# Reading a nanobody interface with an acyl carrier protein

The target, an acyl carrier protein from Actinomycetes (possibly one domain of a larger protein): MSPSEILTHLTAILVRVAEVDSAAVTADKSFVEDLDVDSLVLVEAVVVAEDEFGVRISDDDMEHISTVGELVGHIERASSSAAGETGPAEAAGVGAGSAGQA

The starting binder, a nanobody: QVQLVESGGGLVQAGGSLRLSCAASERTSSILEMGWFRQAPGKEREFVAAIIRIIGDTDYADSVKGRFTISRDNNKNTISLQMNSLKPEDTAVYYCAALALGKYFGVYEREIHWGQGTQVTVSS

Modelled complex:
Amino acid sequence: MSPSEILTHLTAILVRVAEVDSAAVTADKSFVEDLDVDSLVLVEAVVVAEDEFGVRISDDDMEHISTVGELVGHIERASSSAAGETGPAEAAGVGAGSAGQA
Amino acid sequence: QVQLVESGGGLVQAGGSLRLSCAASERTSSILEMGWFRQAPGKEREFVAAIIRIIGDTDYADSVKGRFTISRDNNKNTISLQMNSLKPEDTAVYYCAALALGKYFGVYEREIHWGQGTQVTVSS
């Protein structure tokens, strides 16, 4: 996914989970300081993002992420690493759509 | 399914210490927060302490501040409660709790999962 597609999807998650105004969500915004998202709601949004993007966002990763753009960048890198490393004929576990279907 | 396994309860003299532990199953990457509640006979279950995943923020009931410390293990999904300077009024069944995000037909919902409880008895 491109960064702009990730931002659009992440914005939808934040609207649903944190009830932020979608127009307020831009890459330069801080979750806590600008969007007024409390810590539990932020963790919930991160868990939803992990599930919907199919990526892992560790506690250590989040120490370096305070803005929307930083989270978008992490998701892009994590998605690219998972998608690109094994080539088009992935090992059965990842390429078998059953693991990623909800 | 979140499964919680508690340990560390027992009998202790007033002024003593105990350490409770709670491990959540590996399938619980959807956990948002873990913590401890307690229930004394004839009373409602009451909040004791909690720690939020990722951020690590902690919260405590006023009655235990300065005496109890919640922490998360480096291995994740395991929390501990260090209980110092115990008093008879701390006598209760202590329950581990996990706030998790479940997904049902595409809808996310917060769910509280409880351990079986461990008895803590503080004798005068």
């Amino acid at each position: 996914m491109s960064p702009s597609e990730i931002l659009t999807h992440l914005t939808a998650i934040l609207v649903r989970v944190a009830e932020v105004d979608s127009a307020a969500v831009t890459a330069d915004k801080s979750f806590v300081e600008d969007l007024d998202v409390d810590s539990l709601v932020l963790v919930e949004a991160v868990v939803v993002a992990e599930d919907e993007f199919g990526v892992r966002i560790s506690d250590d990763d989040m120490e370096h992420i305070s803005t929307v753009g930083e989270l978008v960048g992490h998701i892009e890198r994590a998605s690219s690493s998972a998608a690109g490393e094994t080539g088009p004929a992935e090992a059965a576990g990842v390429g078998a759509g059953s693991a990623g279907q909800a | 399914q979140v499964q919680l396994v508690e340990s560390g309860g027992g009998l202790v003299q007033a002024g003593g210490s105990l350490r409770l532990s709670c491990a959540a199953s590996e399938r619980t990457s959807s956990i948002l927060e873990m913590g401890w509640f307690r229930q004394a006979p004839g009373k409602e279950r009451e909040f004791v302490a909690a720690i939020i995943r990722i951020i690590g923020d902690t919260d405590y009931a006023d009655s235990v501040k300065g005496r109890f410390t919640i922490s998360r293990d480096n291995n994740k999904n395991t929390i501990s409660l260090q209980m110092n300077s115990l008093k008879p009024e701390d006598t209760a069944v202590y329950y581990c709790a996990a706030l998790a995000l479940g997904k049902y037909f595409g809808v996310y919902e917060r769910e509280i999962h409880w351990g079986q409880g461990t008895q803590v008895t503080v004798s005068s």

The site centres on the target's helical stretch from S39 to E52, where hydrophobic L40, V43, V46, V47 and V48 sit among acidic E44, E50, D51 and E52. Loop residues R56 and I57 and helical D59 and M62 lie nearby. Numbering runs sequentially along each chain, not by an antibody scheme.

Every structure and every effect on binding here is computed, not measured. Each variant changes one binder residue in the template, the best design so far.

## Variant 1

Q: Is I to R at position 55, in CDR2, a favourable change for binding the target?

A: It is predicted to be about neutral. I55 packs against the target's S39, whereas R55 only grazes V32, L42, I65 and S66 in a shifted pose. The position seems to have room for a long, charged side chain without profiting from it. The template keeps I55.

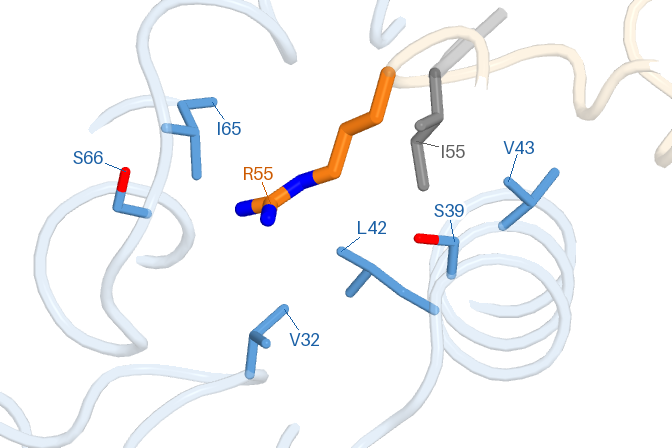
I to R at position 55, with the old side chain gray, the new one orange, and target residues including S39, L42, I65 and S66 blue. Dashes in these pictures mark polar contacts in a single prediction; the text follows the consensus of the predictions, so the two can differ.

## Variant 2

Q: Does G to E at position 102, in CDR3, leave the target bound more firmly than the template does?

A: No, about as firmly, by prediction. The pose shifts, but neither G102 nor E102 keeps a steady contact with the target, so the added charge has no evident partner. G102 stays.

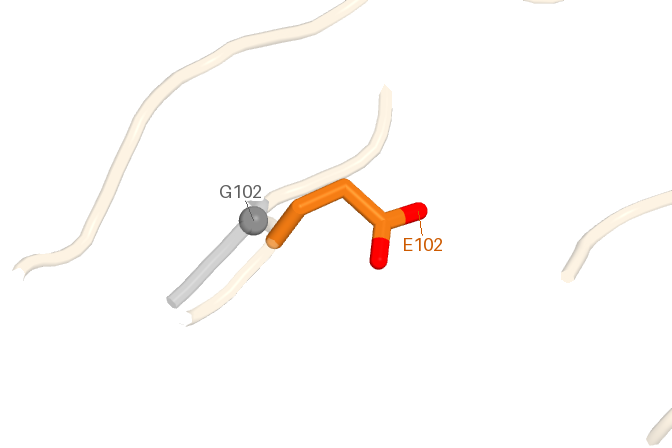
G to E at position 102, with no target residue near enough to be drawn.

## Variant 3

Q: How would you characterise the impact of S to D at position 30, in CDR1, on the bound state?

A: The modelled bound state is essentially unaltered. Serine and aspartate both just brush the target's V47, which offers a carboxylate no pairing. Elsewhere, the binder's I55 gains packing against L42, to no clear benefit. S30 stays.

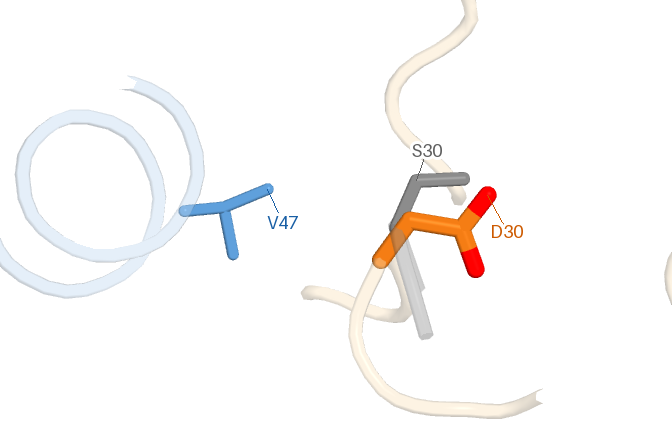
S to D at position 30, beside the target's V47.

## Variant 4

Q: Does L to M at position 32, in CDR1, hurt binding to the target?

A: No, the prediction is essentially neutral. L32 rests on the target's L40, V43, E44 and V47. M32 holds on to V43 and E44 only, and the binder's R110 loses its packing on L40. Methionine is nonpolar and close to leucine in size, which may let it stand in despite these losses. L32 stays.

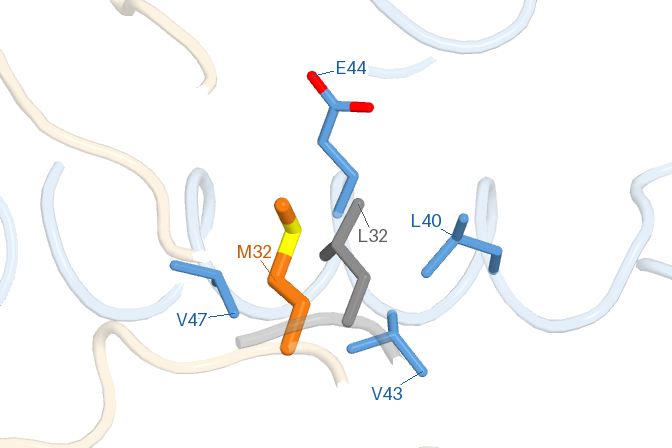
L to M at position 32, with the target's L40, V43, E44 and V47.

## Variant 5

Q: Does binding get worse or better with L to Q at position 32?

A: Far worse, according to the prediction. Where L32 lies across the target's L40, V43, E44 and V47, the glutamine variant yields no reliable placement, so its contacts cannot be read. Since similarly sized methionine is tolerated, polarity is the likely problem: burying an amide against hydrocarbon side chains costs it hydrogen bonds to water. L32 stays.

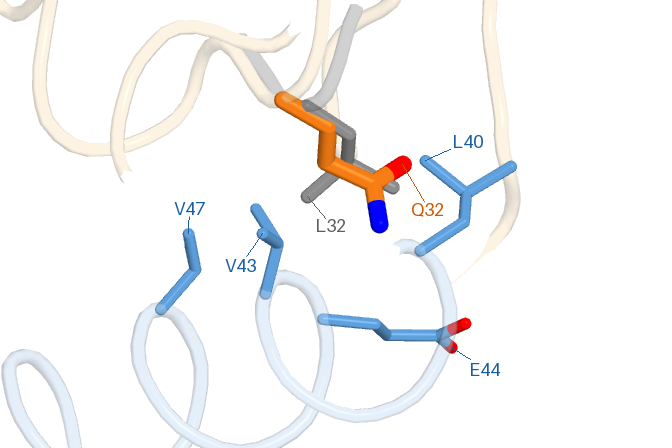
L to Q at position 32, with the target's L40, V43, E44 and V47.

## Variant 6

Q: Could you say whether R to P at position 110, in CDR3, is a favourable change?

A: No, it is predicted to be strongly unfavourable. R110 packs on the target's L40 and forms a salt bridge with E44. P110 makes no lasting contact, and the pose moves. Losing an arm that serves both a hydrophobic and an acidic neighbour plausibly explains this, though proline may also distort the loop's backbone. R110 stays.

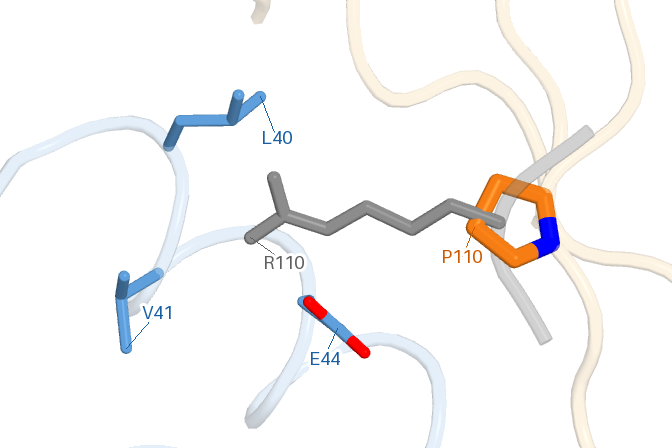
R to P at position 110, with the target's L40, V41 and E44.

## Variant 7

Q: With I to M at position 54, in CDR2, is the target held more firmly than by the template?

A: Yes, more firmly, in the prediction. I54 packs against the target's V43, V46 and M62. M54 keeps these partners and also reaches D59 as the pose adjusts. A longer, more flexible nonpolar chain probably fits this hydrophobic patch better than branched isoleucine does. The variant with M54 becomes the template.

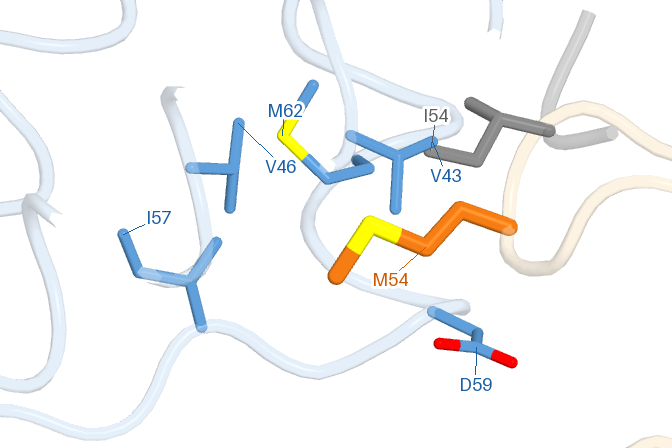
I to M at position 54, with the target's V43, V46, I57, D59 and M62.

## Variant 8

Q: What does I to V at position 55 do to the bound state?

A: The computed bound state is about as stable as before. In the current template, I55 packs on the target's S39, L42 and V43, while the shorter V55 only skims S39 in a shifted pose. Together with the arginine variant, this suggests that packing here contributes little. I55 stays.

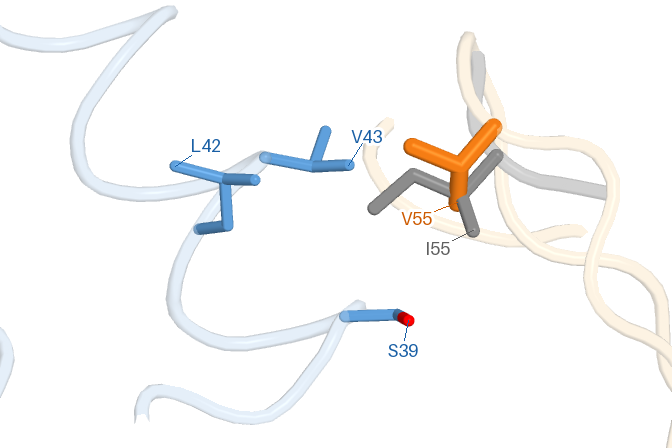
I to V at position 55, with the target's S39, L42 and V43.

## Variant 9

Q: Before L to F at position 101, in CDR3, goes on an order sheet, does it hurt binding?

A: Yes, predicted binding suffers badly. L101 packs on the target's E44 and V47, and F101 adds V48. However, the pose shifts and the binder's L32 loses its contact with V47. The rigid, bulky ring may push the binder out of its fit, a reminder that an extra contact need not be a gain. L101 stays.

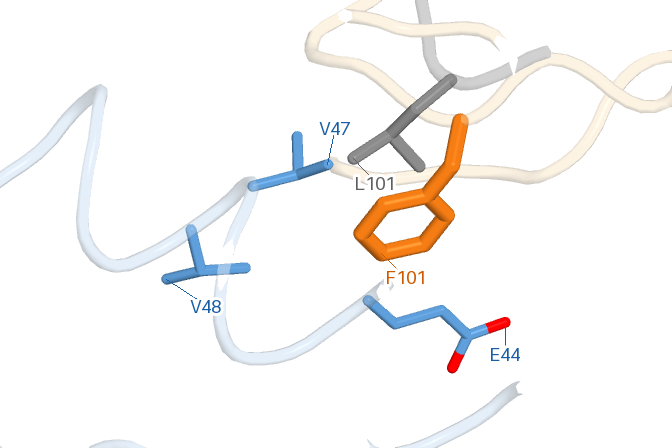
L to F at position 101, with the old binder laid onto the new pose beside the target's E44, V47 and V48.

## Variant 10

Q: Can you tell me whether binding gets worse or better with G to K at position 102?

A: Most likely neither, going by the prediction. Like glycine, K102 finds no steady partner on the target. The pose shifts and the binder's Y108 stops packing on E52, at no evident cost. With glutamate also neutral, this position appears indifferent to the sign of its charge. G102 stays.

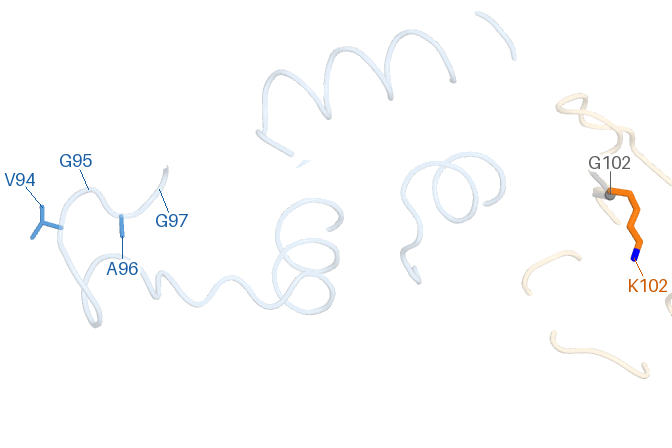
G to K at position 102, with the target's V94, G95, A96 and G97.

## Variant 11

Q: Is L to A at position 32 a favourable change for binding?

A: No, the prediction is strongly unfavourable. L32 packs on the target's V43, E44 and V47 in this template, whereas A32 hardly reaches L40, V43 and E44. The pose shifts, the binder's Y108 loses its packing on E52, and R110 loses its packing on L40. Taken with methionine and glutamine, this suggests that position 32 needs both bulk and nonpolar character. L32 stays.

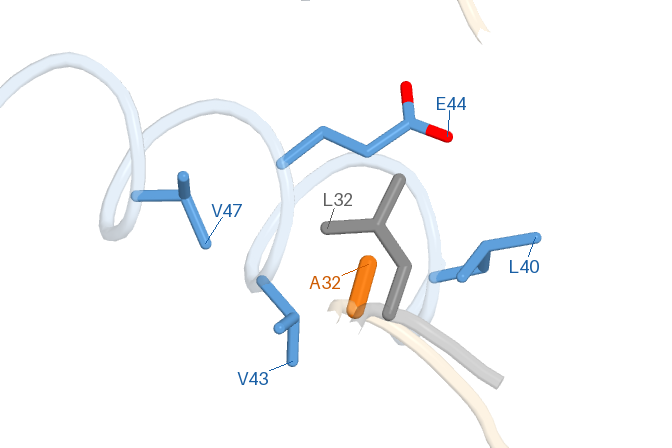
L to A at position 32, with the target's L40, V43, E44 and V47.

## Variant 12

Q: I'm curious whether Y to F at position 104, in CDR3, leaves the target bound more firmly.

A: No, it is expected to be bound about as firmly. Neither ring engages the target steadily, so removing the hydroxyl breaks no lasting bond to it. The pose shifts, and the binder's Y108 again gives up its packing on E52 without a clear penalty. Y104 stays.

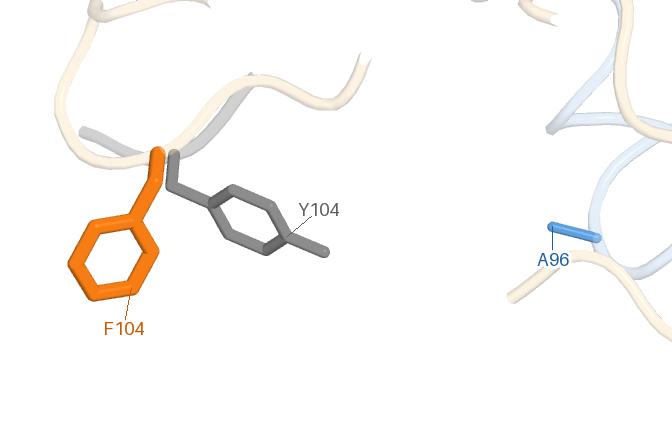
Y to F at position 104, with the target's A96.

## Variant 13

Q: How does S to A at position 29, in CDR1, affect the bound state?

A: The predicted bound state is essentially unaltered. S29 lightly touches the target's V47 and E50, and A29 does the same while also grazing R56. The pose moves and the binder's Y108 no longer packs on E52. At this fringe of the interface, the hydroxyl seems dispensable. S29 stays.

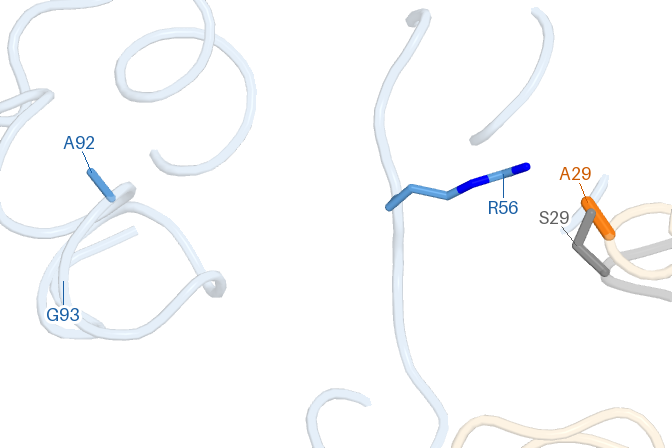
S to A at position 29, with the target's R56, A92 and G93.

## Variant 14

Q: Does R to S at position 53, in CDR2, hurt binding to the target?

A: No, it is predicted to help. R53 forms a salt bridge with the target's D59, while S53 merely brushes V43. The pose shifts and the binder's M54 loses its packing on D59, so the contacts alone do not explain the gain. Perhaps the smaller residue lets CDR2 settle more comfortably, while the binder's framework residue R72 still pairs with D59. The variant with S53 becomes the template.

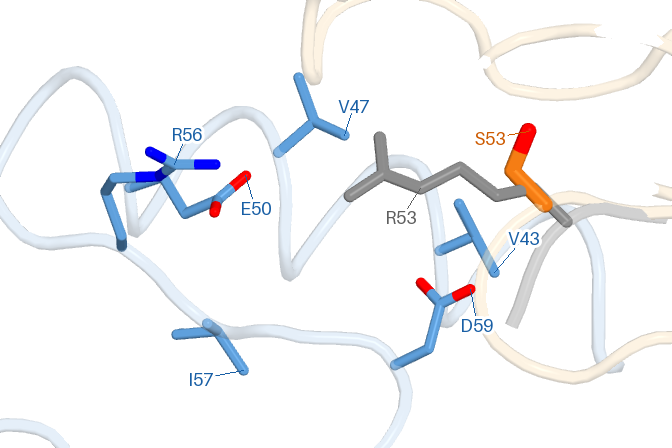
R to S at position 53, with target residues including V43, E50, R56 and D59.

## Variant 15

Q: Is binding worse or better with A to V at position 100, in CDR3?

A: Most likely neither, as modelled. Alanine and valine both lack a steady target contact. In the shifted pose, the binder's D57 gains packing on the target's S39, while R110 loses packing on E44, and these small differences may offset each other. A100 stays.

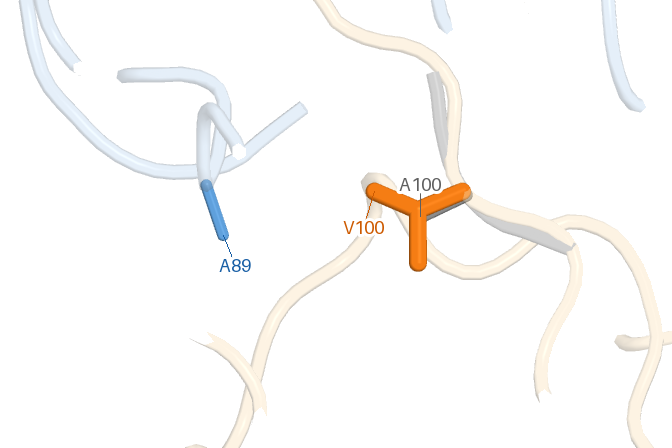
A to V at position 100, with the old binder laid onto the new pose near the target's A89.

## Variant 16

Q: Would L to P at position 99, in CDR3, be a favourable change?

A: No, it is computed to be strongly unfavourable. L99 packs on the target's L40, and with P99 the complex has no trustworthy pose. Proline removes leucine's hydrophobic reach and also constrains the backbone near the base of CDR3, and either effect could be responsible. L99 stays.

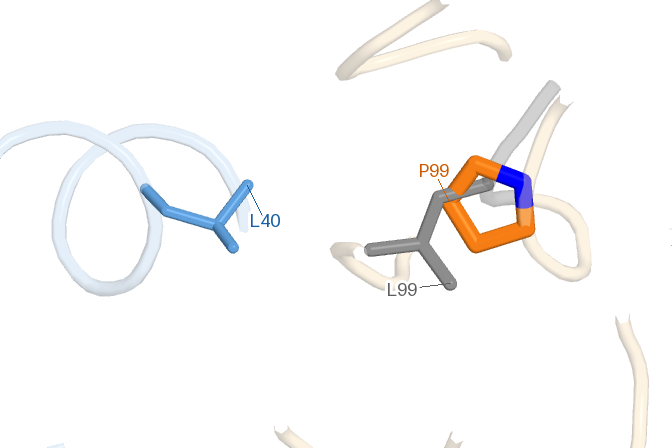
L to P at position 99, with the variant laid onto the earlier design's pose beside the target's L40.

## The best design

The best design carries I to M at position 54 and R to S at position 53. Its predicted binding is far better than that of the starting nanobody, and its interface is modelled with confidence.

Its sequence: QVQLVESGGGLVQAGGSLRLSCAASERTSSILEMGWFRQAPGKEREFVAAIISMIGDTDYADSVKGRFTISRDNNKNTISLQMNSLKPEDTAVYYCAALALGKYFGVYEREIHWGQGTQVTVSS

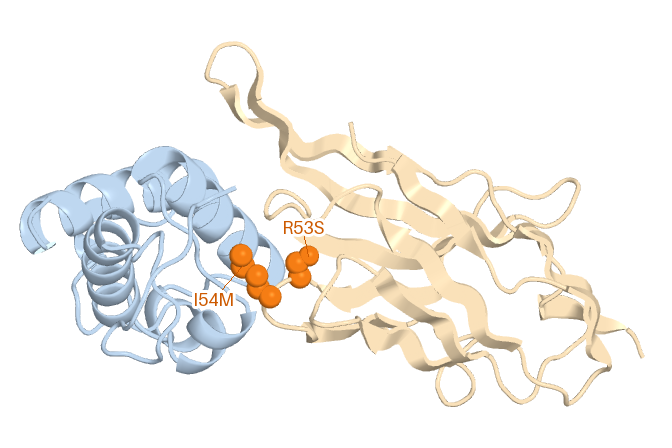
The whole final complex, with the target pale blue, the binder pale orange, and the side chains that differ from the start as orange spheres.

## What this target wants from a binder

The predictions favour well-fitted nonpolar side chains against the target's helix. Binder position 32 wants leucine or methionine over V43 and E44, with leucine also covering V47. Position 54 prefers methionine to isoleucine against V43, V46 and M62, and neighbouring position 53 does better with serine than arginine. In CDR3, L99 on L40 and L101 on E44 and V47 are worth keeping.

Around this core, the modelled binder pairs positive charges with the target's acids: R110 with E44, K103 with D51, and R72 with D59. Its Y108 hydrogen-bonds to D51 and E52, its D57 hydrogen-bonds to S39, and its I52 packs on S39, L40 and V43. Of these residues only R110 is tested, so the importance of the others is inferred from structure alone. The same caution applies to the binder's R27, which sits near the like-charged R56 of the target.

Binder positions 29, 30, 55, 100, 102 and 104 tolerate the changes tried but gain nothing clear from them. The predictions argue against a small or polar residue at 32, a bulky ring at 101, and proline at 99 or 110.